# Mutating a nanobody against phosphoribosyl-ATP pyrophosphatase

The target is phosphoribosyl-ATP pyrophosphatase from Gammaproteobacteria.

Target sequence: MSEVLQQLARTLEARKGADAGESYVASLHHRGLNKILEKVGEEATEVILAAKDAGKDGGREALIGEVADLWFHCMVMLSHLDIDSGEVVQCLDRRMGVSGHAEKAARAPRDN

Starting nanobody, numbered sequentially: EVQLVESGGGLVQAGGSLRLSCVASGITLRLLEMAWYRQPPGNERDWVATIFADELMYADSVKGRFTVSRDNAKNTLYLQMNSLEPEDTATYYCWDDFNQIWGQGTLVTVSS

The predicted pose of the binder on its target:
Amino acid sequence: MSEVLQQLARTLEARKGADAGESYVASLHHRGLNKILEKVGEEATEVILAAKDAGKDGGREALIGEVADLWFHCMVMLSHLDIDSGEVVQCLDRRMGVSGHAEKAARAPRDN
Amino acid sequence: EVQLVESGGGLVQAGGSLRLSCVASGITLRLLEMAWYRQPPGNERDWVATIFADELMYADSVKGRFTVSRDNAKNTLYLQMNSLEPEDTATYYCWDDFNQIWGQGTLVTVSS
Repeated sequence: MSEVLQQLARTLEARKGADAGESYVASLHHRGLNKILEKVGEEATEVILAAKDAGKDGGREALIGEVADLWFHCMVMLSHLDIDSGEVVQCLDRRMGVSGHAEKAARAPRDN
Repeated sequence: EVQLVESGGGLVQAGGSLRLSCVASGITLRLLEMAWYRQPPGNERDWVATIFADELMYADSVKGRFTVSRDNAKNTLYLQMNSLEPEDTATYYCWDDFNQIWGQGTLVTVSS
């Protein structure tokens, strides 16, 4: 998971305790799961609409922004449910690893 | 390198208007929870407004008088301040919640 996504996940977790009158993230947690899910649905719709206009001037930037907004609210949803967003990345990583990595067993692992 | 630079402060008479700018470099403002704070002379820093994507939140003391907006092409956050009162006198800061970075501030003085 990129350093940016890891840092965002930590920020979102910290914002759960912030003042719900001042922090957007805290306000979502205060209002509850149904509000967060509403935002996820809204952002998914905005992605679809932006994707249909991606070929127009500024459309690429708009689409990237809407996808980022969707990812953001999905991460808030996971935080609200006490699920580490890194588990989603691990899920994707396991899917990629299933399809063919057995053939590379001859190489020594690299460790940092 | 991530930087936030505020400008547009100055001396204005009560009832007047000012527009503050926060120019960002090294980050894309659309993707962040951004906020305006202000610090009155001799006092603690107070929350003014928060923006994430198209979601806006305002402190009660500024609702209806202050408006936050963002120009994605210029990567600039704005605070339009109307109907200014002497109690609005403060140093105004923009805040990047994701990176935990303050700008250097711009002084607004409202005279009676």

All structures and outcomes here are computational predictions, untested by experiment.

## Trial 1

What does F52L, in the binder's CDR2, do to the starting design?

Result: It is predicted to weaken binding. Phe52 packs against the target's Tyr24, Phe72 and His73, whereas the leucine variant has no reliable pose. This aromatic patch probably suits a broad, flat ring better than a smaller, branched side chain. The starting design remains the parent.

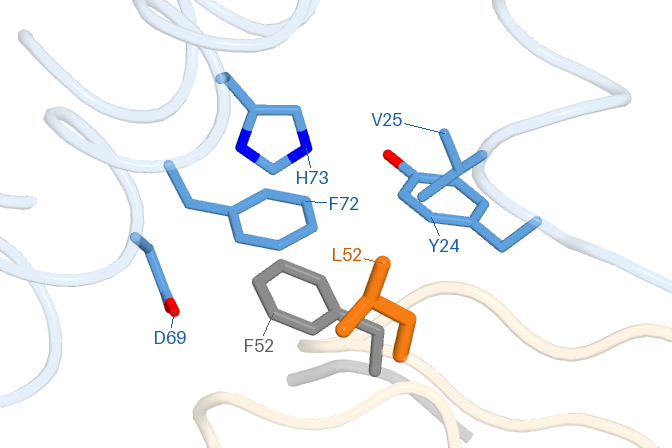
F52L near target Tyr24, Phe72 and His73, with the old side chain gray, the new one orange and target residues blue. In every panel, a dashed line is a polar contact in that particular model; only those that persist from model to model count as bonds in the text.

## Trial 2

How does L31F in CDR1 fare together with D54K in CDR2?

Result: Predicted affinity increases. Leu31 only grazes the target's Gly65 and Ala68, while Phe31 rests against Ala68. Asp54 has no stable partner, but Lys54 forms a salt bridge with target Glu66. Elsewhere, binder Tyr37 gains a hydrogen bond to target Glu22, and binder Met57 leaves target Gly21. Better packing and better charge pairing could each contribute. This variant becomes the parent.

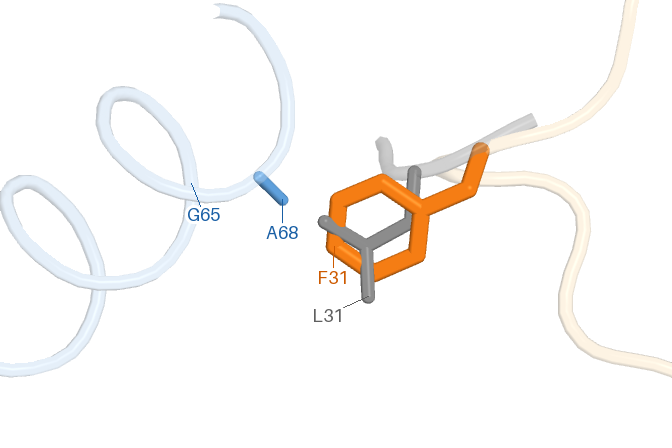
L31F beside target Gly65 and Ala68.

## Trial 3

What happens with D97F in CDR3?

Result: The mutation is predicted to be deleterious. Asp97 packs against the target's Arg15 and forms a salt bridge with it. Phenylalanine touches both Arg15 and Ser23 but carries no charge, and the added packing apparently cannot replace the ion pair. Asp97 stays.

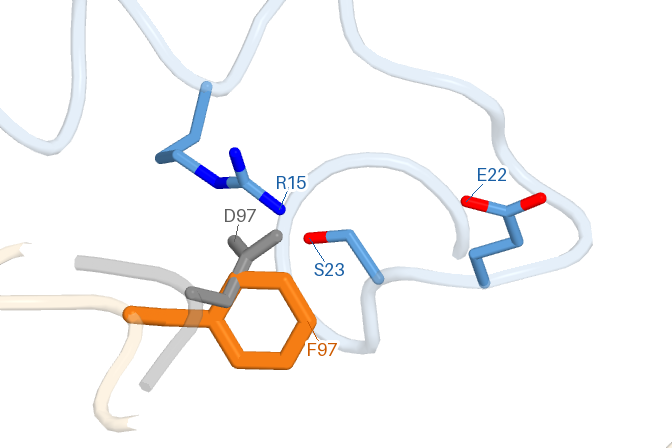
D97F with target Arg15, Glu22 and Ser23.

## Trial 4

What comes of combining R30A in CDR1, A53K in CDR2 and F98Y in CDR3?

Result: The set is expected to reduce affinity. Ala30 loses the arginine's salt bridge and backbone hydrogen bond to target Glu61. Tyr98 lies against target Leu8, away from Thr11, Val25 and Phe72, where Phe98 sits. Lys53 gains a salt bridge with target Asp69, and Met57 regains Gly21, but the Phe31, Tyr37 and Lys54 contacts from trial 2 disappear. The losses seem to outweigh the gains, and the parent is unchanged.

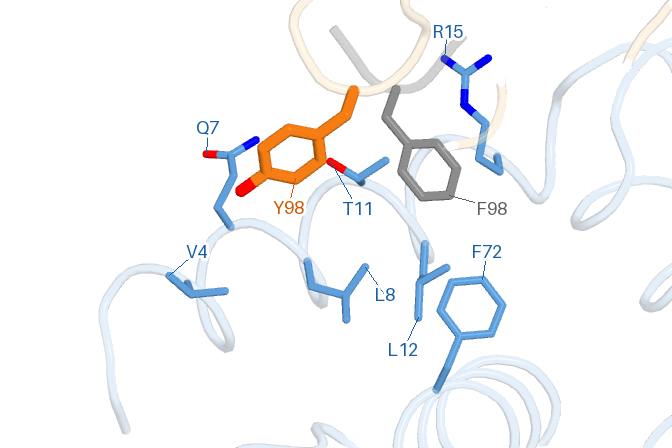
F98Y among target residues including Leu8, Thr11 and Phe72.

## Trial 5

How does A53S alone affect CDR2's interactions?

Result: It is predicted to strengthen binding. Ala53 only brushes the target's Asp69, whereas serine hydrogen-bonds to it. The hydroxyl likely gives the carboxylate a partner while adding very little bulk. Ser53 joins the parent.

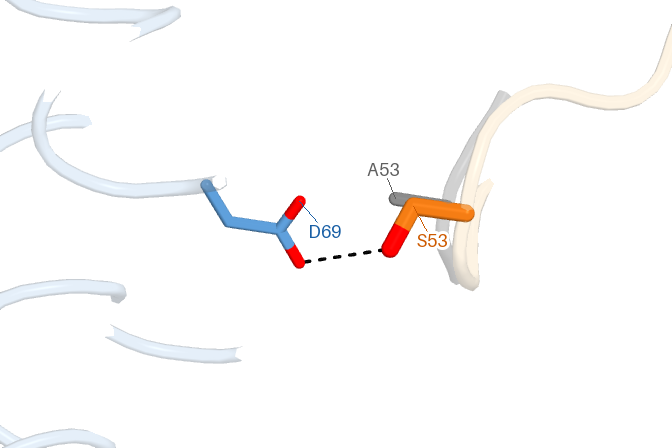
A53S beside target Asp69.

## Trial 6

What is the effect of L29V in CDR1?

Result: Predicted affinity decreases. Neither side chain makes lasting contact with the target, and the only gain is packing between binder Phe98 and target Leu8. The contacts do not explain the outcome, though leucine may help support the loop. Leu29 is retained.

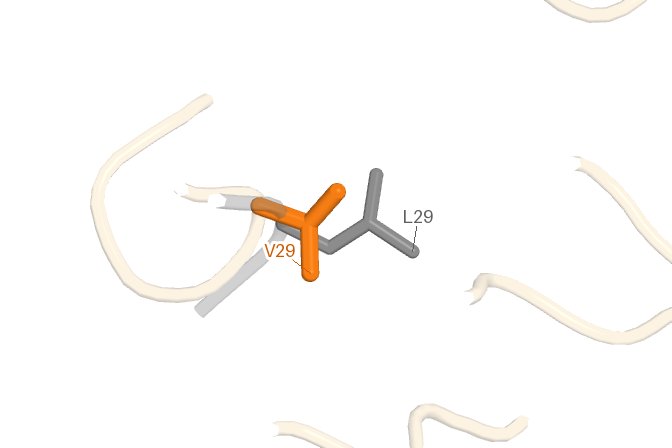
L29V, with no target residue close enough to draw.

## Trial 7

What follows from R30K and E33Y in CDR1, plus D97Y in CDR3?

Result: Binding is predicted to weaken sharply, and no dependable pose emerges. In the parent, Arg30 only grazes target Gly65, but Glu33 hydrogen-bonds to target Ser23 and the backbone of Tyr24 and Val25, while Asp97 pairs with Arg15. Replacing both carboxylates with bulky rings plausibly disrupts these polar anchors. None of the mutations is kept.

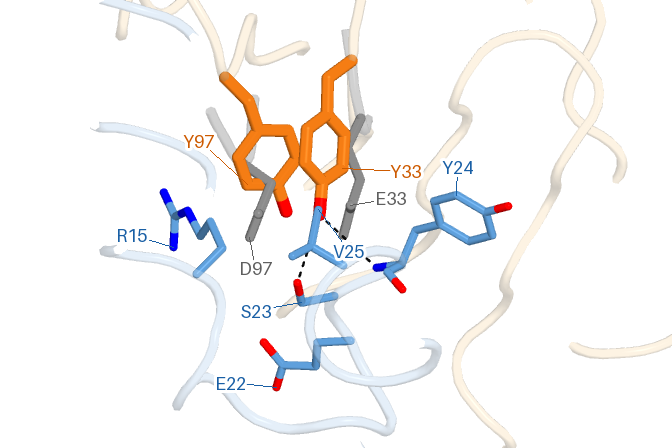
E33Y and D97Y with target Arg15, Ser23, Tyr24 and Val25.

## Trial 8

How do F52A and E55W in CDR2 fare with F98W in CDR3?

Result: Together they are predicted to be deleterious. Ala52 still touches target Tyr24 but loses Phe72. Trp55 packs on target Tyr24, Glu43, Asp69 and His73, giving up the glutamate's salt bridge to Lys39. Trp98 shifts from the phenylalanine's site to target Val4, Gln7 and Leu8. Binder Glu33 also trades its packing on Tyr24 for a salt bridge with Arg15. The larger rings apparently fail to make up for what is lost, and the parent stands.

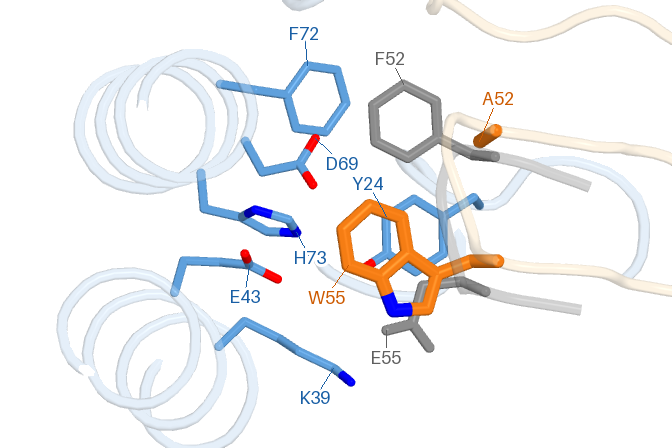
E55W and F52A near target Tyr24, Lys39, Phe72 and His73.

## Trial 9

What do T28K in CDR1, L56I in CDR2 and Q100E in CDR3 do together?

Result: They are expected to enhance affinity. Positions 28 and 56 have no consistent target contact before or after. Gln100 barely reaches the target's Arg15, while Glu100 forms a salt bridge with it. Binder Asp97 adds a backbone hydrogen bond to Arg15, and binder Lys54 gains a salt bridge with target Asp69. Extra negative charge beside Arg15 is a plausible cause, though Q100E is not tested alone. All three mutations carry forward.

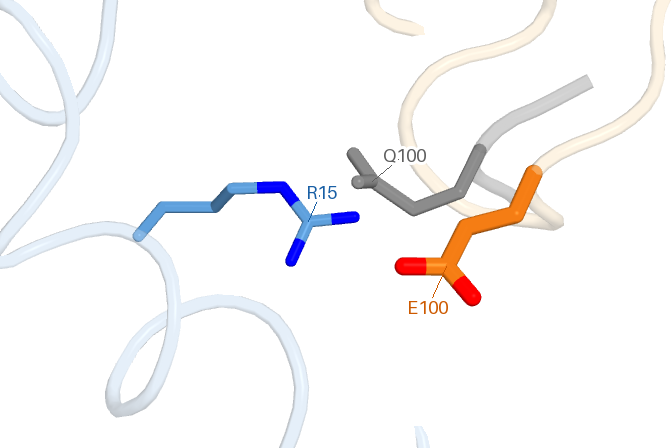
Q100E beside target Arg15.

## Trial 10

What happens when K54D and E55K in CDR2 accompany D97N in CDR3?

Result: Predicted affinity falls steeply, with no reliable placement of the binder. In the parent, Lys54 pairs with the target's Glu43, Glu66 and Asp69, Glu55 with Lys39, and Asp97 with Arg15. The reversals would bring like charges together, and asparagine neutralizes a partner of Arg15, so poor charge matching is the likely problem. The parent is retained.

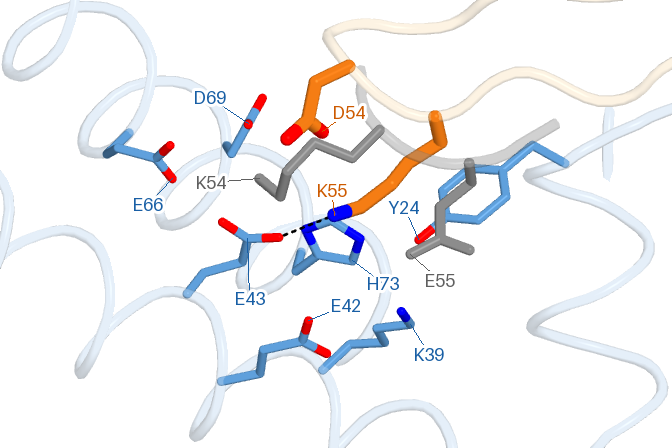
E55K and K54D near target Lys39, Glu43, Glu66 and Asp69.

## Trial 11

How does the binder respond to D97E and F98Y, both in CDR3?

Result: The pair is expected to reduce affinity. Glu97 keeps the packing and salt bridge with target Arg15 but loses the backbone hydrogen bond. Tyr98 packs against target Thr11 and Phe72, as Phe98 does. The longer acid may shift the loop, or the hydroxyl may suit this largely nonpolar site poorly. Both mutations are dropped.

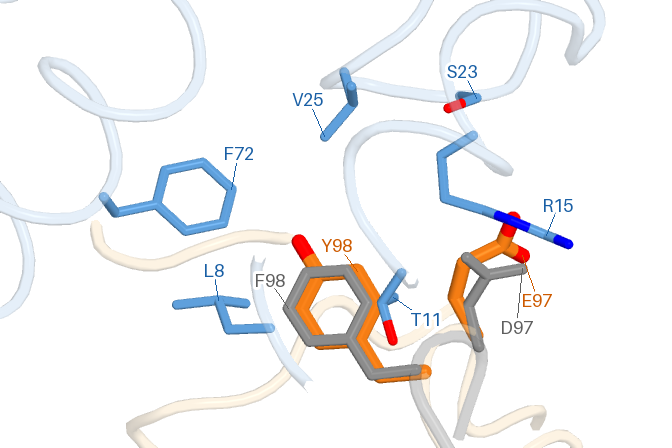
F98Y and D97E with target Thr11, Arg15 and Phe72.

## Trial 12

What about K54D in CDR2 with D97N and F98W in CDR3?

Result: This combination is predicted to be strongly deleterious. Asp54 makes no stable contact, forfeiting the lysine's salt bridges to target Glu43, Glu66 and Asp69. Asn97 hydrogen-bonds to target Arg15 but cannot form an ion pair. Trp98 keeps target Thr11 and exchanges Phe72 for Leu8. Lost charge pairing may account for much of the decline. The parent stays as it is.

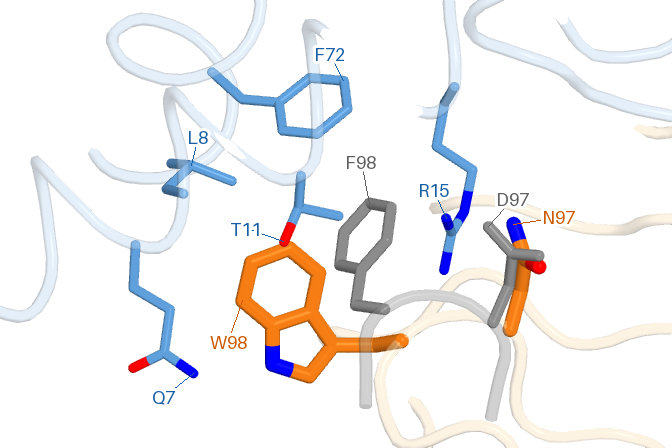
F98W and D97N near target Leu8, Thr11, Arg15 and Phe72.

## Trial 13

What is the outcome of L32T in CDR1 with K54R in CDR2?

Result: The pair is predicted to be beneficial. Position 32 has no steady target contact with either residue. Arg54 keeps the lysine's salt bridges to target Glu43 and Glu66, loses the one to Asp69 and adds packing on Glu46. Its broad guanidinium group may suit this acidic patch despite the like charge of nearby target Lys39, although an indirect effect of Thr32 is also possible. This variant becomes the parent.

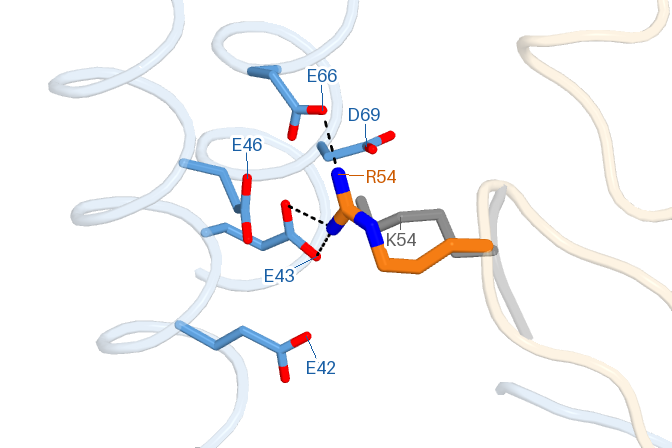
K54R among target Glu43, Glu46, Glu66 and Asp69.

## Trial 14

How do R54D, E55D and M57F, all in CDR2, affect the design?

Result: They are expected to reduce affinity greatly, and the binder has no trustworthy pose. Asp54 would face the target acids that Arg54 pairs with, and the shorter Asp55 may reach target Lys39 less easily. A rigid ring also replaces the flexible Met57, which lies along target Glu22, Ser23, Tyr24 and Ser27. Any of these could contribute, and none is adopted.

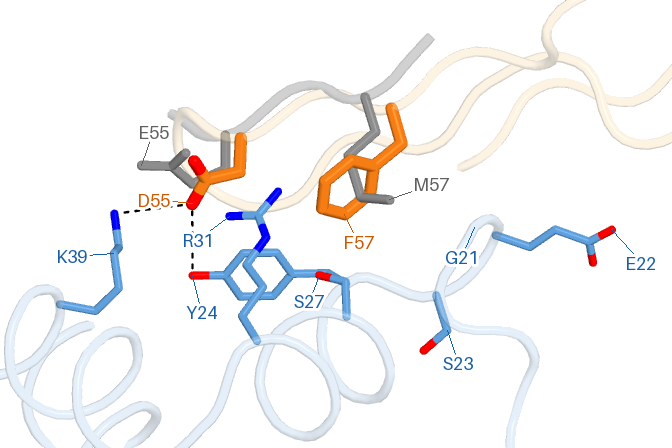
M57F and E55D near target Glu22, Ser23, Tyr24, Ser27 and Lys39.

## Trial 15

What does pairing R54H with E55W do in CDR2?

Result: A large loss of affinity is predicted. His54, shorter and mostly uncharged, only skims target Glu43 and loses the arginine's salt bridges. Trp55 packs on target Tyr24, Lys39, Glu43 and His73 but cannot pair electrostatically with Lys39. Binder Asp97 also loses its backbone hydrogen bond to Arg15. Ring packing again seems a poor substitute for complementary charge. The parent is kept.

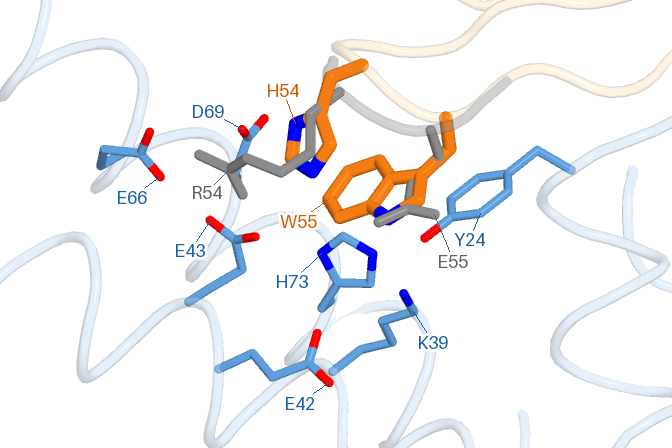
E55W and R54H with target Tyr24, Lys39, Glu43 and Glu66.

## Trial 16

What happens with E33L in CDR1 plus T50H and R54Q in CDR2?

Result: The set is predicted to weaken binding severely and yields no convincing pose. In the parent, Glu33 and Thr50 hydrogen-bond to the backbone of target Tyr24 and Glu22, respectively. Leucine's side chain cannot make such a bond, histidine may be too bulky, and glutamine lacks the charge Arg54 offers to target Glu43 and Glu66. Their separate effects are unknown, and all are discarded.

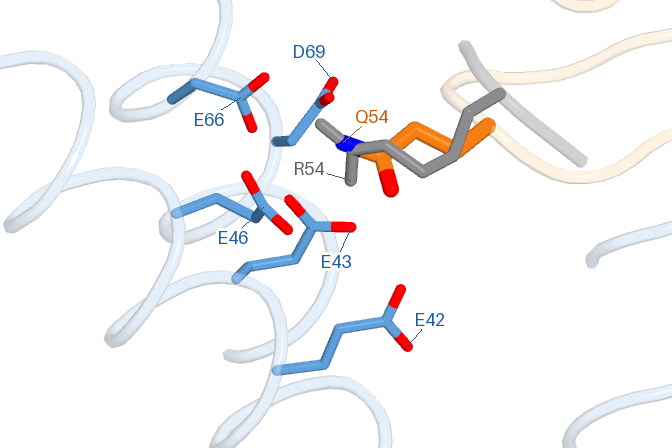
R54Q, with the variant laid onto the parent's pose, near target Glu43, Glu46 and Glu66.

## Trial 17

How does R54H fare alongside M57E in CDR2?

Result: Predicted affinity decreases markedly. His54 hydrogen-bonds to and packs on target Glu66, but the arginine's salt bridges are gone. Glu57 pairs with target Arg31, abandoning the methionine's packing from Glu22 to Ser27. Binder Arg30 trades its hydrogen bond to the target's Gly65 backbone for a salt bridge with Glu66, and binder Tyr37 gains a hydrogen bond to Glu22. These new polar contacts apparently do not compensate, so the parent is unchanged.

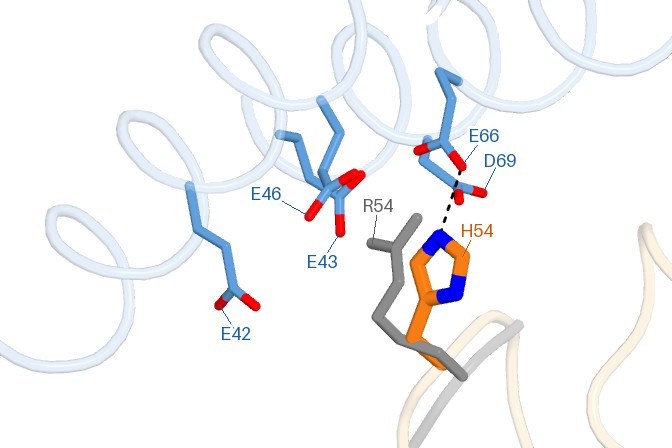
R54H near target Glu43, Glu46 and Glu66.

## The resulting design

The best design overall comes from trial 13 and differs from the start by T28K, L31F, L32T, A53S, D54R, L56I and Q100E. It is predicted to bind far more strongly than the starting nanobody, with a confidently modelled interface.

Final sequence: EVQLVESGGGLVQAGGSLRLSCVASGIKLRFTEMAWYRQPPGNERDWVATIFSREIMYADSVKGRFTVSRDNAKNTLYLQMNSLEPEDTATYYCWDDFNEIWGQGTLVTVSS

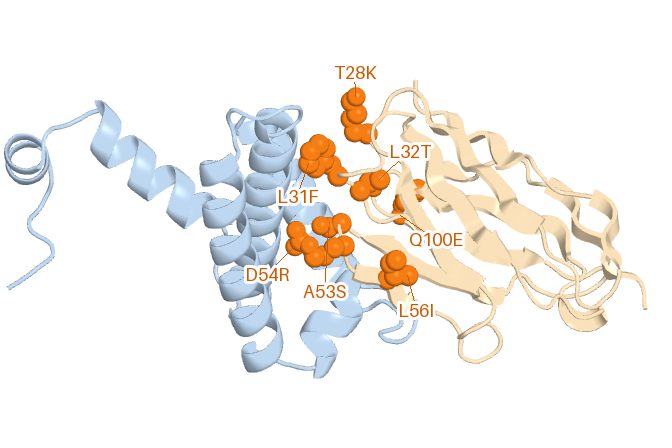
The final complex, with the target pale blue, the binder pale orange and side chains that differ from the start as orange spheres.

## What does this target want from a binder?

The predictions favor charges matched to each part of the surface. Binder position 54 suits arginine or lysine, facing target Glu43 and Glu66, while neighboring Glu55 pairs with target Lys39. Target Arg15 suits acidic partners, here Asp97 and Glu100. Target Asp69 takes a salt bridge from Arg30 and a hydrogen bond from Ser53, whose small hydroxyl is predicted to help on its own.

For packing, the models favor phenylalanine at 52 against target Tyr24 and Phe72, at 98 against Thr11 and Phe72, and at 31 against Gly65 and Ala68. Binder Met57 and framework Trp47 lie along the target loop around Glu22, while the polar Glu33 and Thr50 hydrogen-bond to the backbone of Tyr24 and Glu22.

The predictions argue against leucine at 52, phenylalanine at 97 and valine at 29, each tested alone. Evidence from combined mutations is less specific, but it discourages removing the positive charge at 54, replacing the acids at 33 and 55, or putting tyrosine or tryptophan at 98. On this target, added bulk generally does not offset a lost salt bridge in the models.